The target is a bacterial transcriptional regulator.

Target sequence: MERLYLVLQSQITELFEAGKVKEVTIERVSLKKWYPVFQIDDEQLGQIACSIRVNKEHELRTWADLRLLAEFLKDKCGVEECRLNLQSTEDSE

Starting minibinder sequence: QFLELKLIDGTNIKIPYKEEKDGSLKYAKSKETYNSKGIKIIIKLEPPKVGDPKYYWVIVDINGVEAVFFAPNDKESIKIGILLAYKFAAAHQ

Computed backbone of the complex, before any changes:
Amino acid sequence: MERLYLVLQSQITELFEAGKVKEVTIERVSLKKWYPVFQIDDEQLGQIACSIRVNKEHELRTWADLRLLAEFLKDKCGVEECRLNLQSTEDSE
Amino acid sequence: QFLELKLIDGTNIKIPYKEEKDGSLKYAKSKETYNSKGIKIIIKLEPPKVGDPKYYWVIVDINGVEAVFFAPNDKESIKIGILLAYKFAAAHQ
């Protein structure tokens, strides 16, 4: 199973600025509950999957509206291209 | 039992841990050490009060600069989380 690390949005921005983000995929937990996965390539640690947590209180940040998530990725994270995975991560089926 | 890892500057770290009855891992709450330059490093591993109970807080403080990640609670994920948090904290020195 892929390890998913929860980090602050500012940490994602730093990784983008350092050129370490190789791929971005929008995933879904369930209907209207979307989140981005950032694939980080680190020369010492290998490939690491990250997503954004809401605050120091530990919640995965999710979006109900894909348009808002897409604008967030573009405006705040500098994402120009991403993949959309419609399969639910809760494996509810 | 010890979680063993090497920081990016070559410093070796051993963190005591044990397996709970439910199979989950519990770590020594805090580990203080010094890196190769004599700078104080504090590693804190804390269970979540809220959020996914299969995760753990990974906190690395280098000379007062702290980085916090929320990582899956397995040995490899915790090691990588510590190393990643160390890299973030070190980058802000």

All structures and outcomes described here are computed predictions, unverified by measurement.

With P48->R introduced, the binder's predicted affinity for the target falls below that of the starting design, which serves as the initial baseline. Binder P48 sits in a loop and just grazes the target's H58. The arginine variant cannot be placed on the target with confidence, so there are no new contacts to explain the loss. Proline stays.

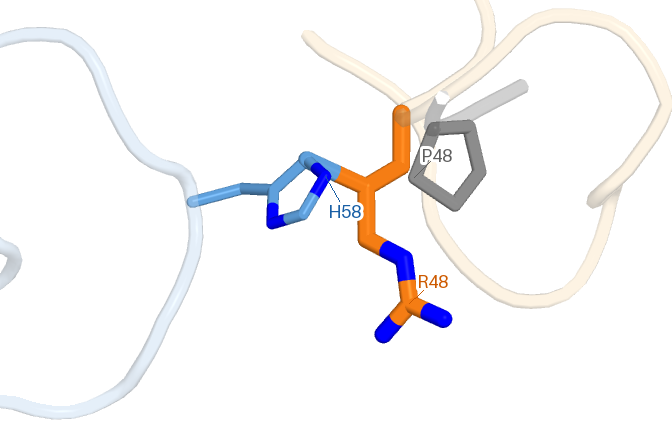
P48->R beside target H58, with the old side chain in gray, the new one in orange and the target residue in blue. Throughout, dashed lines are the polar contacts of just the one model drawn; some don't hold up in repeat predictions, and the text doesn't count them.

The V68->D/F70->Y variant is predicted to bind the target better. Both mutations lie in binder strand 7. V68 makes a backbone hydrogen bond to target R53, whereas aspartate forms a salt bridge with that arginine and a backbone hydrogen bond to target Q11. Y70 keeps the phenylalanine's backbone pairing with target L6, while its packing shifts from target L6 and H58 to R53, E57 and H58, and it hydrogen bonds to the backbone of target K56. Both side chains plausibly suit this polar patch, but their contributions cannot be separated here. The pair is carried forward as the new baseline.

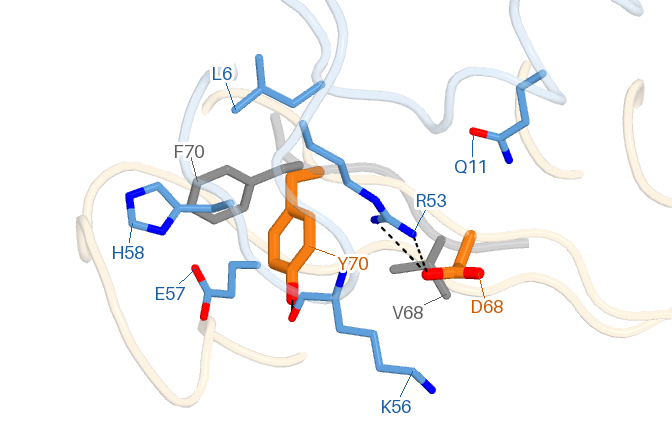
V68->D/F70->Y with target L6, Q11, R53, K56, E57 and H58.

The I8->P variant's predicted affinity stays about level with the baseline. Binder I8, in a loop, rests against target Q44, which proline only brushes. Losing most of that packing has little apparent cost, suggesting a peripheral contact. The mutation is not kept.

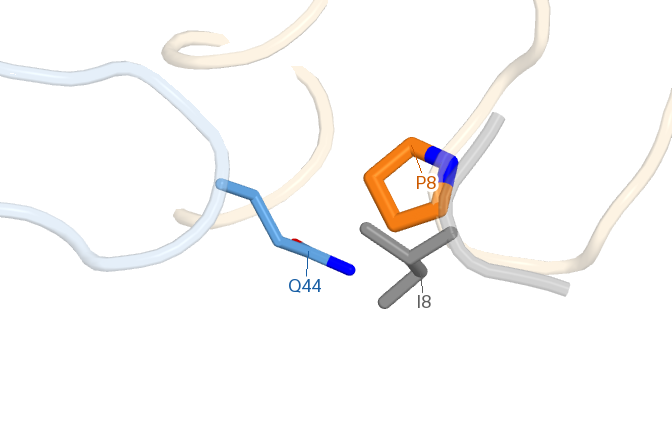
I8->P next to target Q44.

In the presence of L83->W, predicted binding appears greatly diminished. L83, in binder helix 1, packs against target L45. Tryptophan reaches target D42 and Q44 as well, but binder I80 loses its packing on target I48, and binder K87 no longer packs against target D42 and L45. The bulky ring probably gains its contacts by disturbing the fit of its neighbors. Leucine stays.

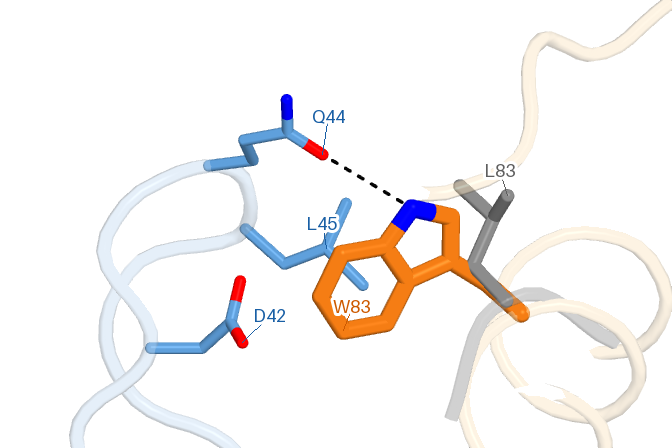
L83->W with target D42, Q44 and L45.

Y55->V is predicted to improve binding. In binder strand 6, Y55 hydrogen bonds to the backbone of target L4 and lies against target L6, while valine makes only glancing contact with L6. The contacts do not explain the gain, although valine's preference for strands may contribute. This variant becomes the baseline.

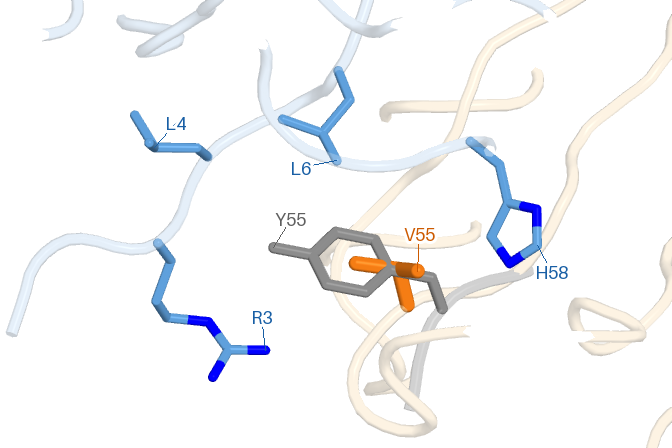
Y55->V with target R3, L4, L6 and H58.

With I8->P/Y56->V introduced, the modelled affinity falls. Binder position 8 loses its contact with target Q44, and binder K87 loses its salt bridge to target D42. Position 56, in binder strand 6, has no lasting target contact with either side chain. Since I8->P alone is about neutral on the previous baseline, Y56->V or the combination may be responsible, perhaps through the binder's own fold. Neither mutation is kept.

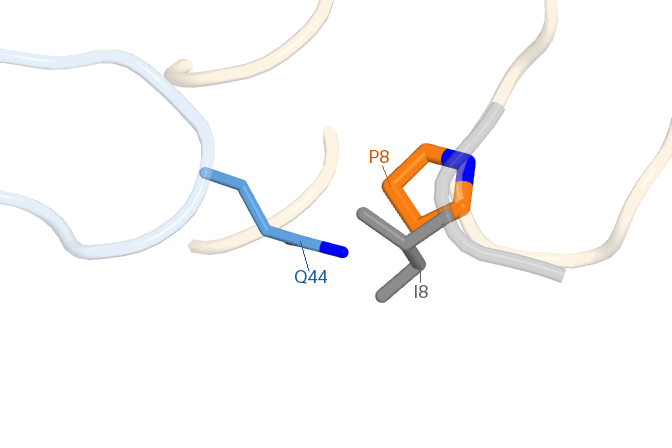
The I8->P mutation of this variant near target Q44.

For the H92->L variant, binding is predicted to be much weaker. H92, near the end of binder helix 1, both hydrogen bonds to target E14 and packs against it. Leucine has no polar group to offer a carboxylate and keeps no consistent contact with the target. This end of the helix seems to need a polar anchor, and histidine stays.

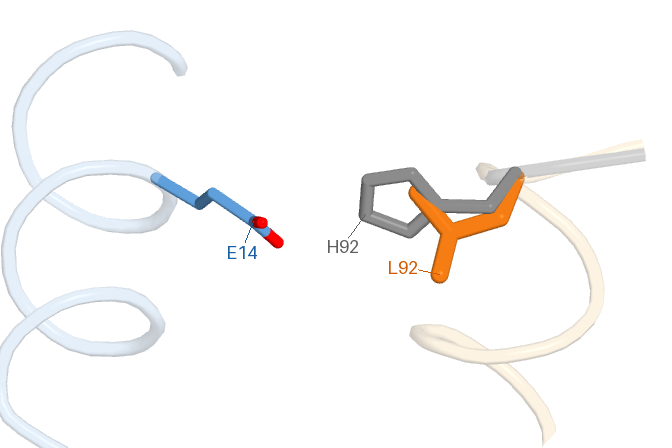
H92->L near target E14.

The Y70->Q variant's computed affinity sinks far below the baseline. In the baseline, binder Y70 pairs with the backbone of target L6 and packs against target L6, R53 and H58. Glutamine only skims target L4, Y5, L6 and H58, and the backbone hydrogen bond is gone. The aromatic ring likely helps hold strand 7 in place for pairing, which a flexible amide does poorly. Tyrosine is retained.

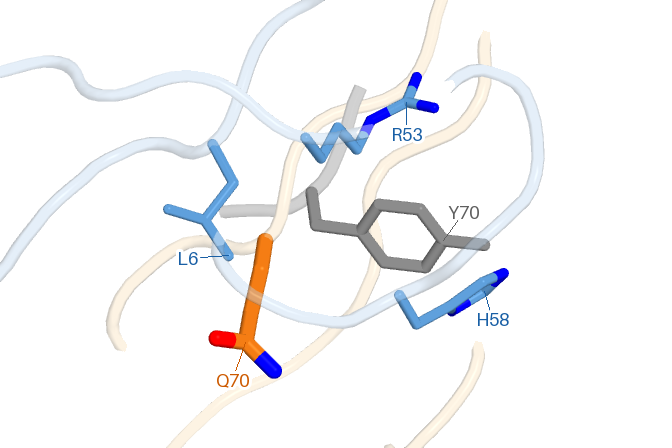
Y70->Q with target L6, R53 and H58.

In the presence of I8->L, modelled binding appears essentially unaffected. Leucine lies against target Q44 just as isoleucine does, which fits the view that this binder loop position is insensitive to the exact shape of its side chain. The baseline keeps I8.

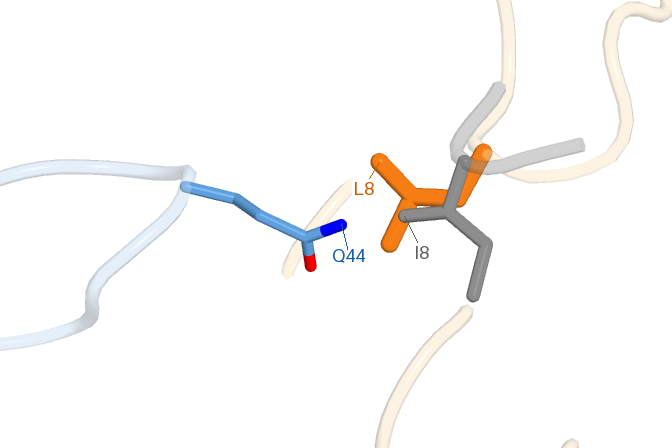
I8->L next to target Q44.

D68->T is expected to impair binding severely. Threonine preserves the binder's backbone hydrogen bond to target R53, but loses both the salt bridge to that residue and the backbone hydrogen bond to target Q11. Because threonine generally suits strands well, the missing negative charge is the likelier cause. Aspartate stays.

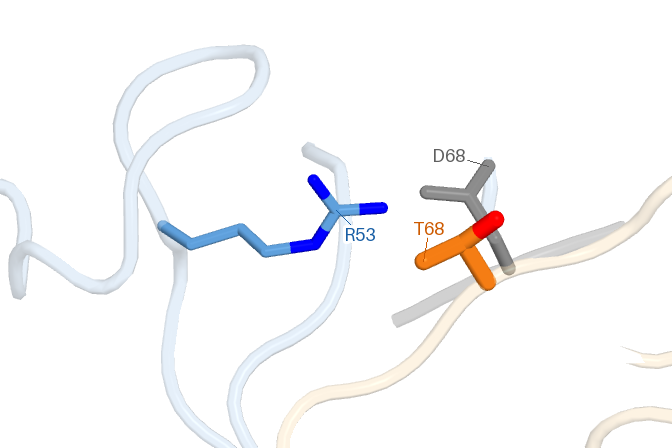
D68->T beside target R53.

With V55->F/L83->Y introduced, the predicted affinity falls steeply. Binder F55 restores packing against target L6, and binder Y83 hydrogen bonds to target Q44 while packing against Q44 and L45. As with L83->W, however, binder I80 loses its contact with target I48. A large ring at position 83 may again unsettle the helix, though the return of an aromatic residue at 55 could also contribute. Both mutations are dropped.

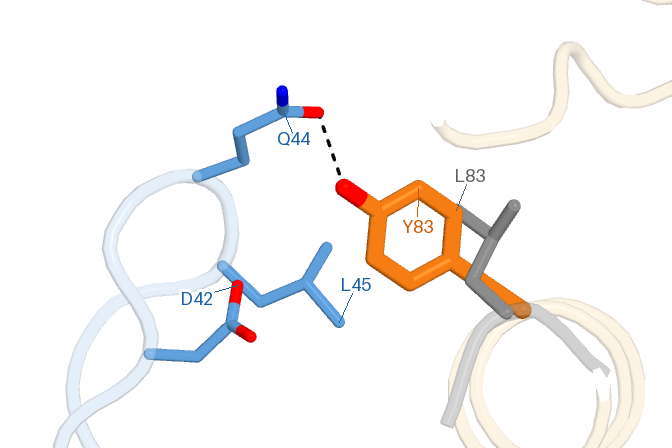
The L83->Y mutation of this variant with target D42, Q44 and L45.

The P48->A variant is predicted to bind the target far worse. In the current baseline, binder P48 packs against target H58, and so does alanine, so the direct contact does not explain the result. Elsewhere, binder K49 comes onto target H58 and binder P72 loses its packing against target L4. With arginine also unfavorable here, proline's rigid backbone may be what shapes this loop. P48 remains.

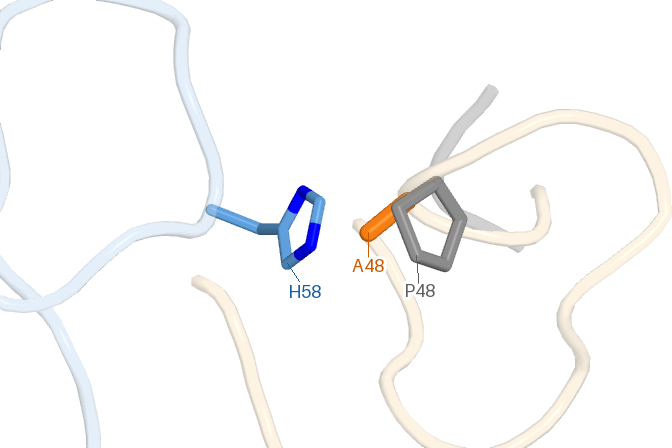
P48->A beside target H58.

The D68->Y variant's modelled affinity drops far beneath the baseline. Binder D68 supplies the salt bridge to target R53, which a bulky, neutral tyrosine cannot form. No reliable bound arrangement emerges for the variant, so its contacts are unknown, but the outcome agrees with a need for negative charge here. The baseline is unchanged.

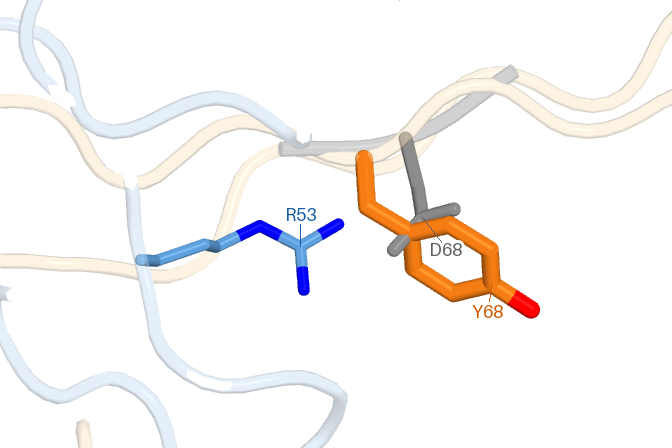
D68->Y near target R53.

In the presence of F88->V, computed binding appears sharply reduced. From binder helix 1, F88 spreads across Q11, E14 and L15 on a target helix. Valine scarcely reaches target E14, and binder L84 also loses its packing against target L45. The short side chain seems unable to span the gap between the helices, and phenylalanine is kept.

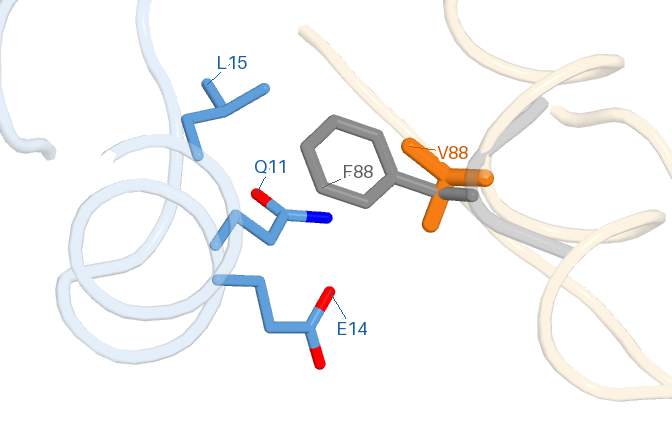
F88->V with target Q11, E14 and L15.

D68->P/L83->Q is predicted to impair binding by a wide margin. Binder P68 retains a backbone hydrogen bond to target R53 but gives up the salt bridge and the bond to target Q11. Binder Q83 still packs against target L45, though it is a more polar partner for that leucine. The other replacements of D68 suggest that losing the aspartate could be enough, and the glutamine's share is unresolved. Neither mutation is carried forward.

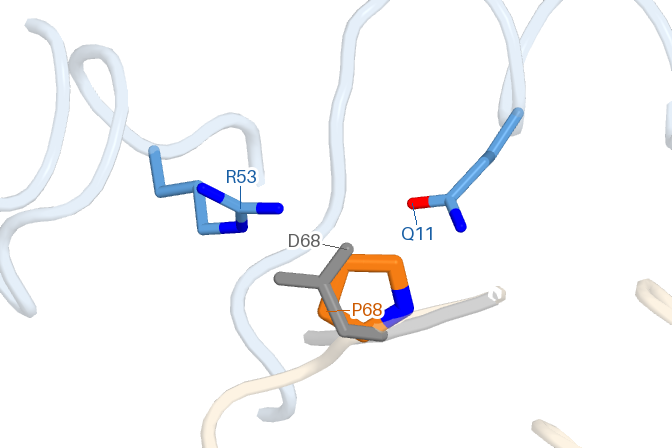
The D68->P mutation of this variant with target Q11 and R53.

With F88->I introduced, the expected affinity falls a long way. The variant has no dependable position on the target, so the fate of the contacts with target Q11, E14 and L15 cannot be read. Together with F88->V, this suggests that hydrophobicity alone is insufficient and that the ring's reach and flat face matter. F88 stays.

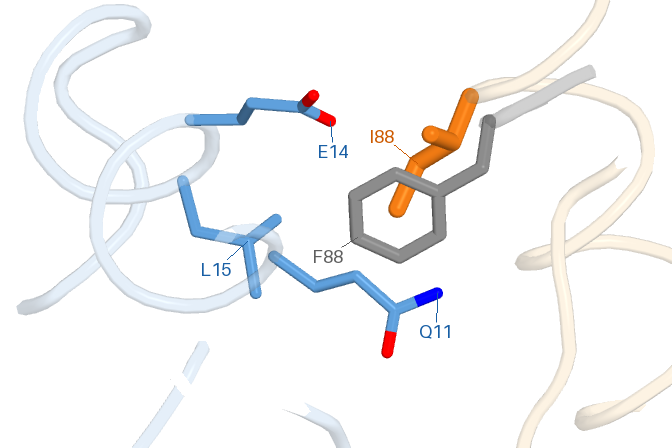
F88->I with target Q11, E14 and L15.

For the F69->L variant, binding is predicted to be tighter. F69, in binder strand 7, packs against target Y5 and V7, while leucine keeps only V7. Elsewhere, binder D52 gains packing against target H58, and binder F88 loses its contact with target E14. The smaller side chain may let the strand settle more comfortably, though the contacts give no clear cause. The mutation joins the baseline.

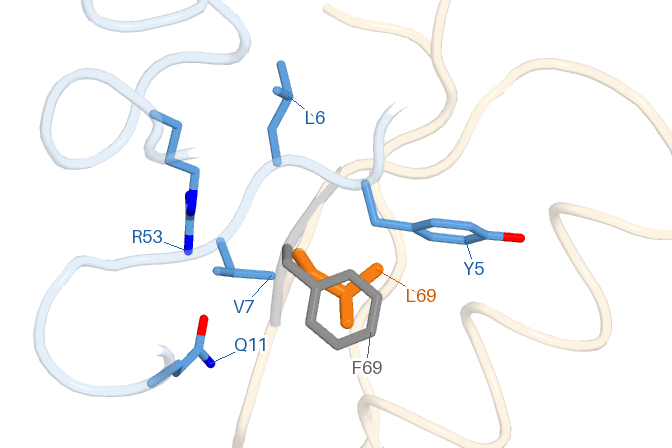
F69->L with target Y5, L6, V7, Q11 and R53.

The best design overall carries Y55->V/V68->D/F69->L/F70->Y. It is predicted to bind far better than the starting design, and its interface is modelled with confidence.

Final minibinder sequence: QFLELKLIDGTNIKIPYKEEKDGSLKYAKSKETYNSKGIKIIIKLEPPKVGDPKVYWVIVDINGVEADLYAPNDKESIKIGILLAYKFAAAHQ

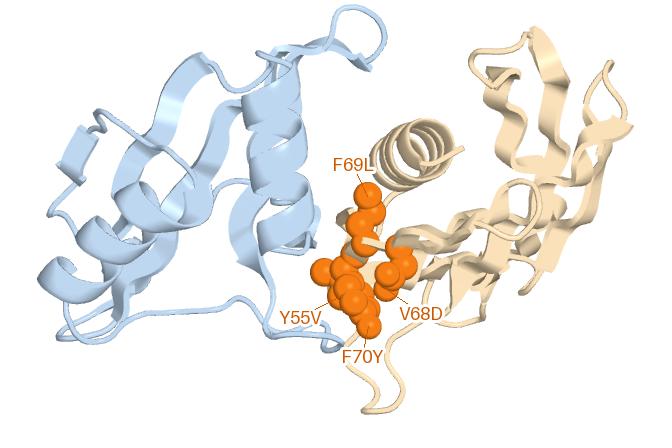
The whole final complex, with the target in pale blue, the binder in pale orange and the side chains that differ from the start as orange spheres.

The predictions favor a binder that pairs a strand with the target's backbone at L6 and lays a helix over the neighboring surface. On the binder strand, they favor aspartate at 68 to meet target R53, leucine over phenylalanine at 69 against target V7, and an aromatic residue at 70, tyrosine in the best design, against target R53, E57 and H58. Binder A71, P72, D74 and S77 extend the interface along target R3 to Y5, including a salt bridge from binder D74 to target R3, although no variant tests them.

On the binder helix, the preferred residues are leucine at 83 against target L45, phenylalanine at 88 against target Q11 and L15, and a hydrogen-bonding histidine at 92 for target E14. Binder I80, L84 and K87 also make contacts here, including the salt bridge from K87 to target D42, but are likewise untested. Elsewhere in the binder, the predictions favor proline at 48 and valine over tyrosine at 55, both near target H58, while position 8 tolerates leucine or proline as a single change.

The binder changes to avoid are removing the charge at 68, replacing the ring at 70 or 88, putting a large aromatic residue at 83, and giving up P48 or the polar contact of H92. Y56 is safest left alone, even without a direct role at the interface. Extra contacts from a larger side chain are a poor guide to predicted affinity on this target, especially when neighboring residues lose theirs.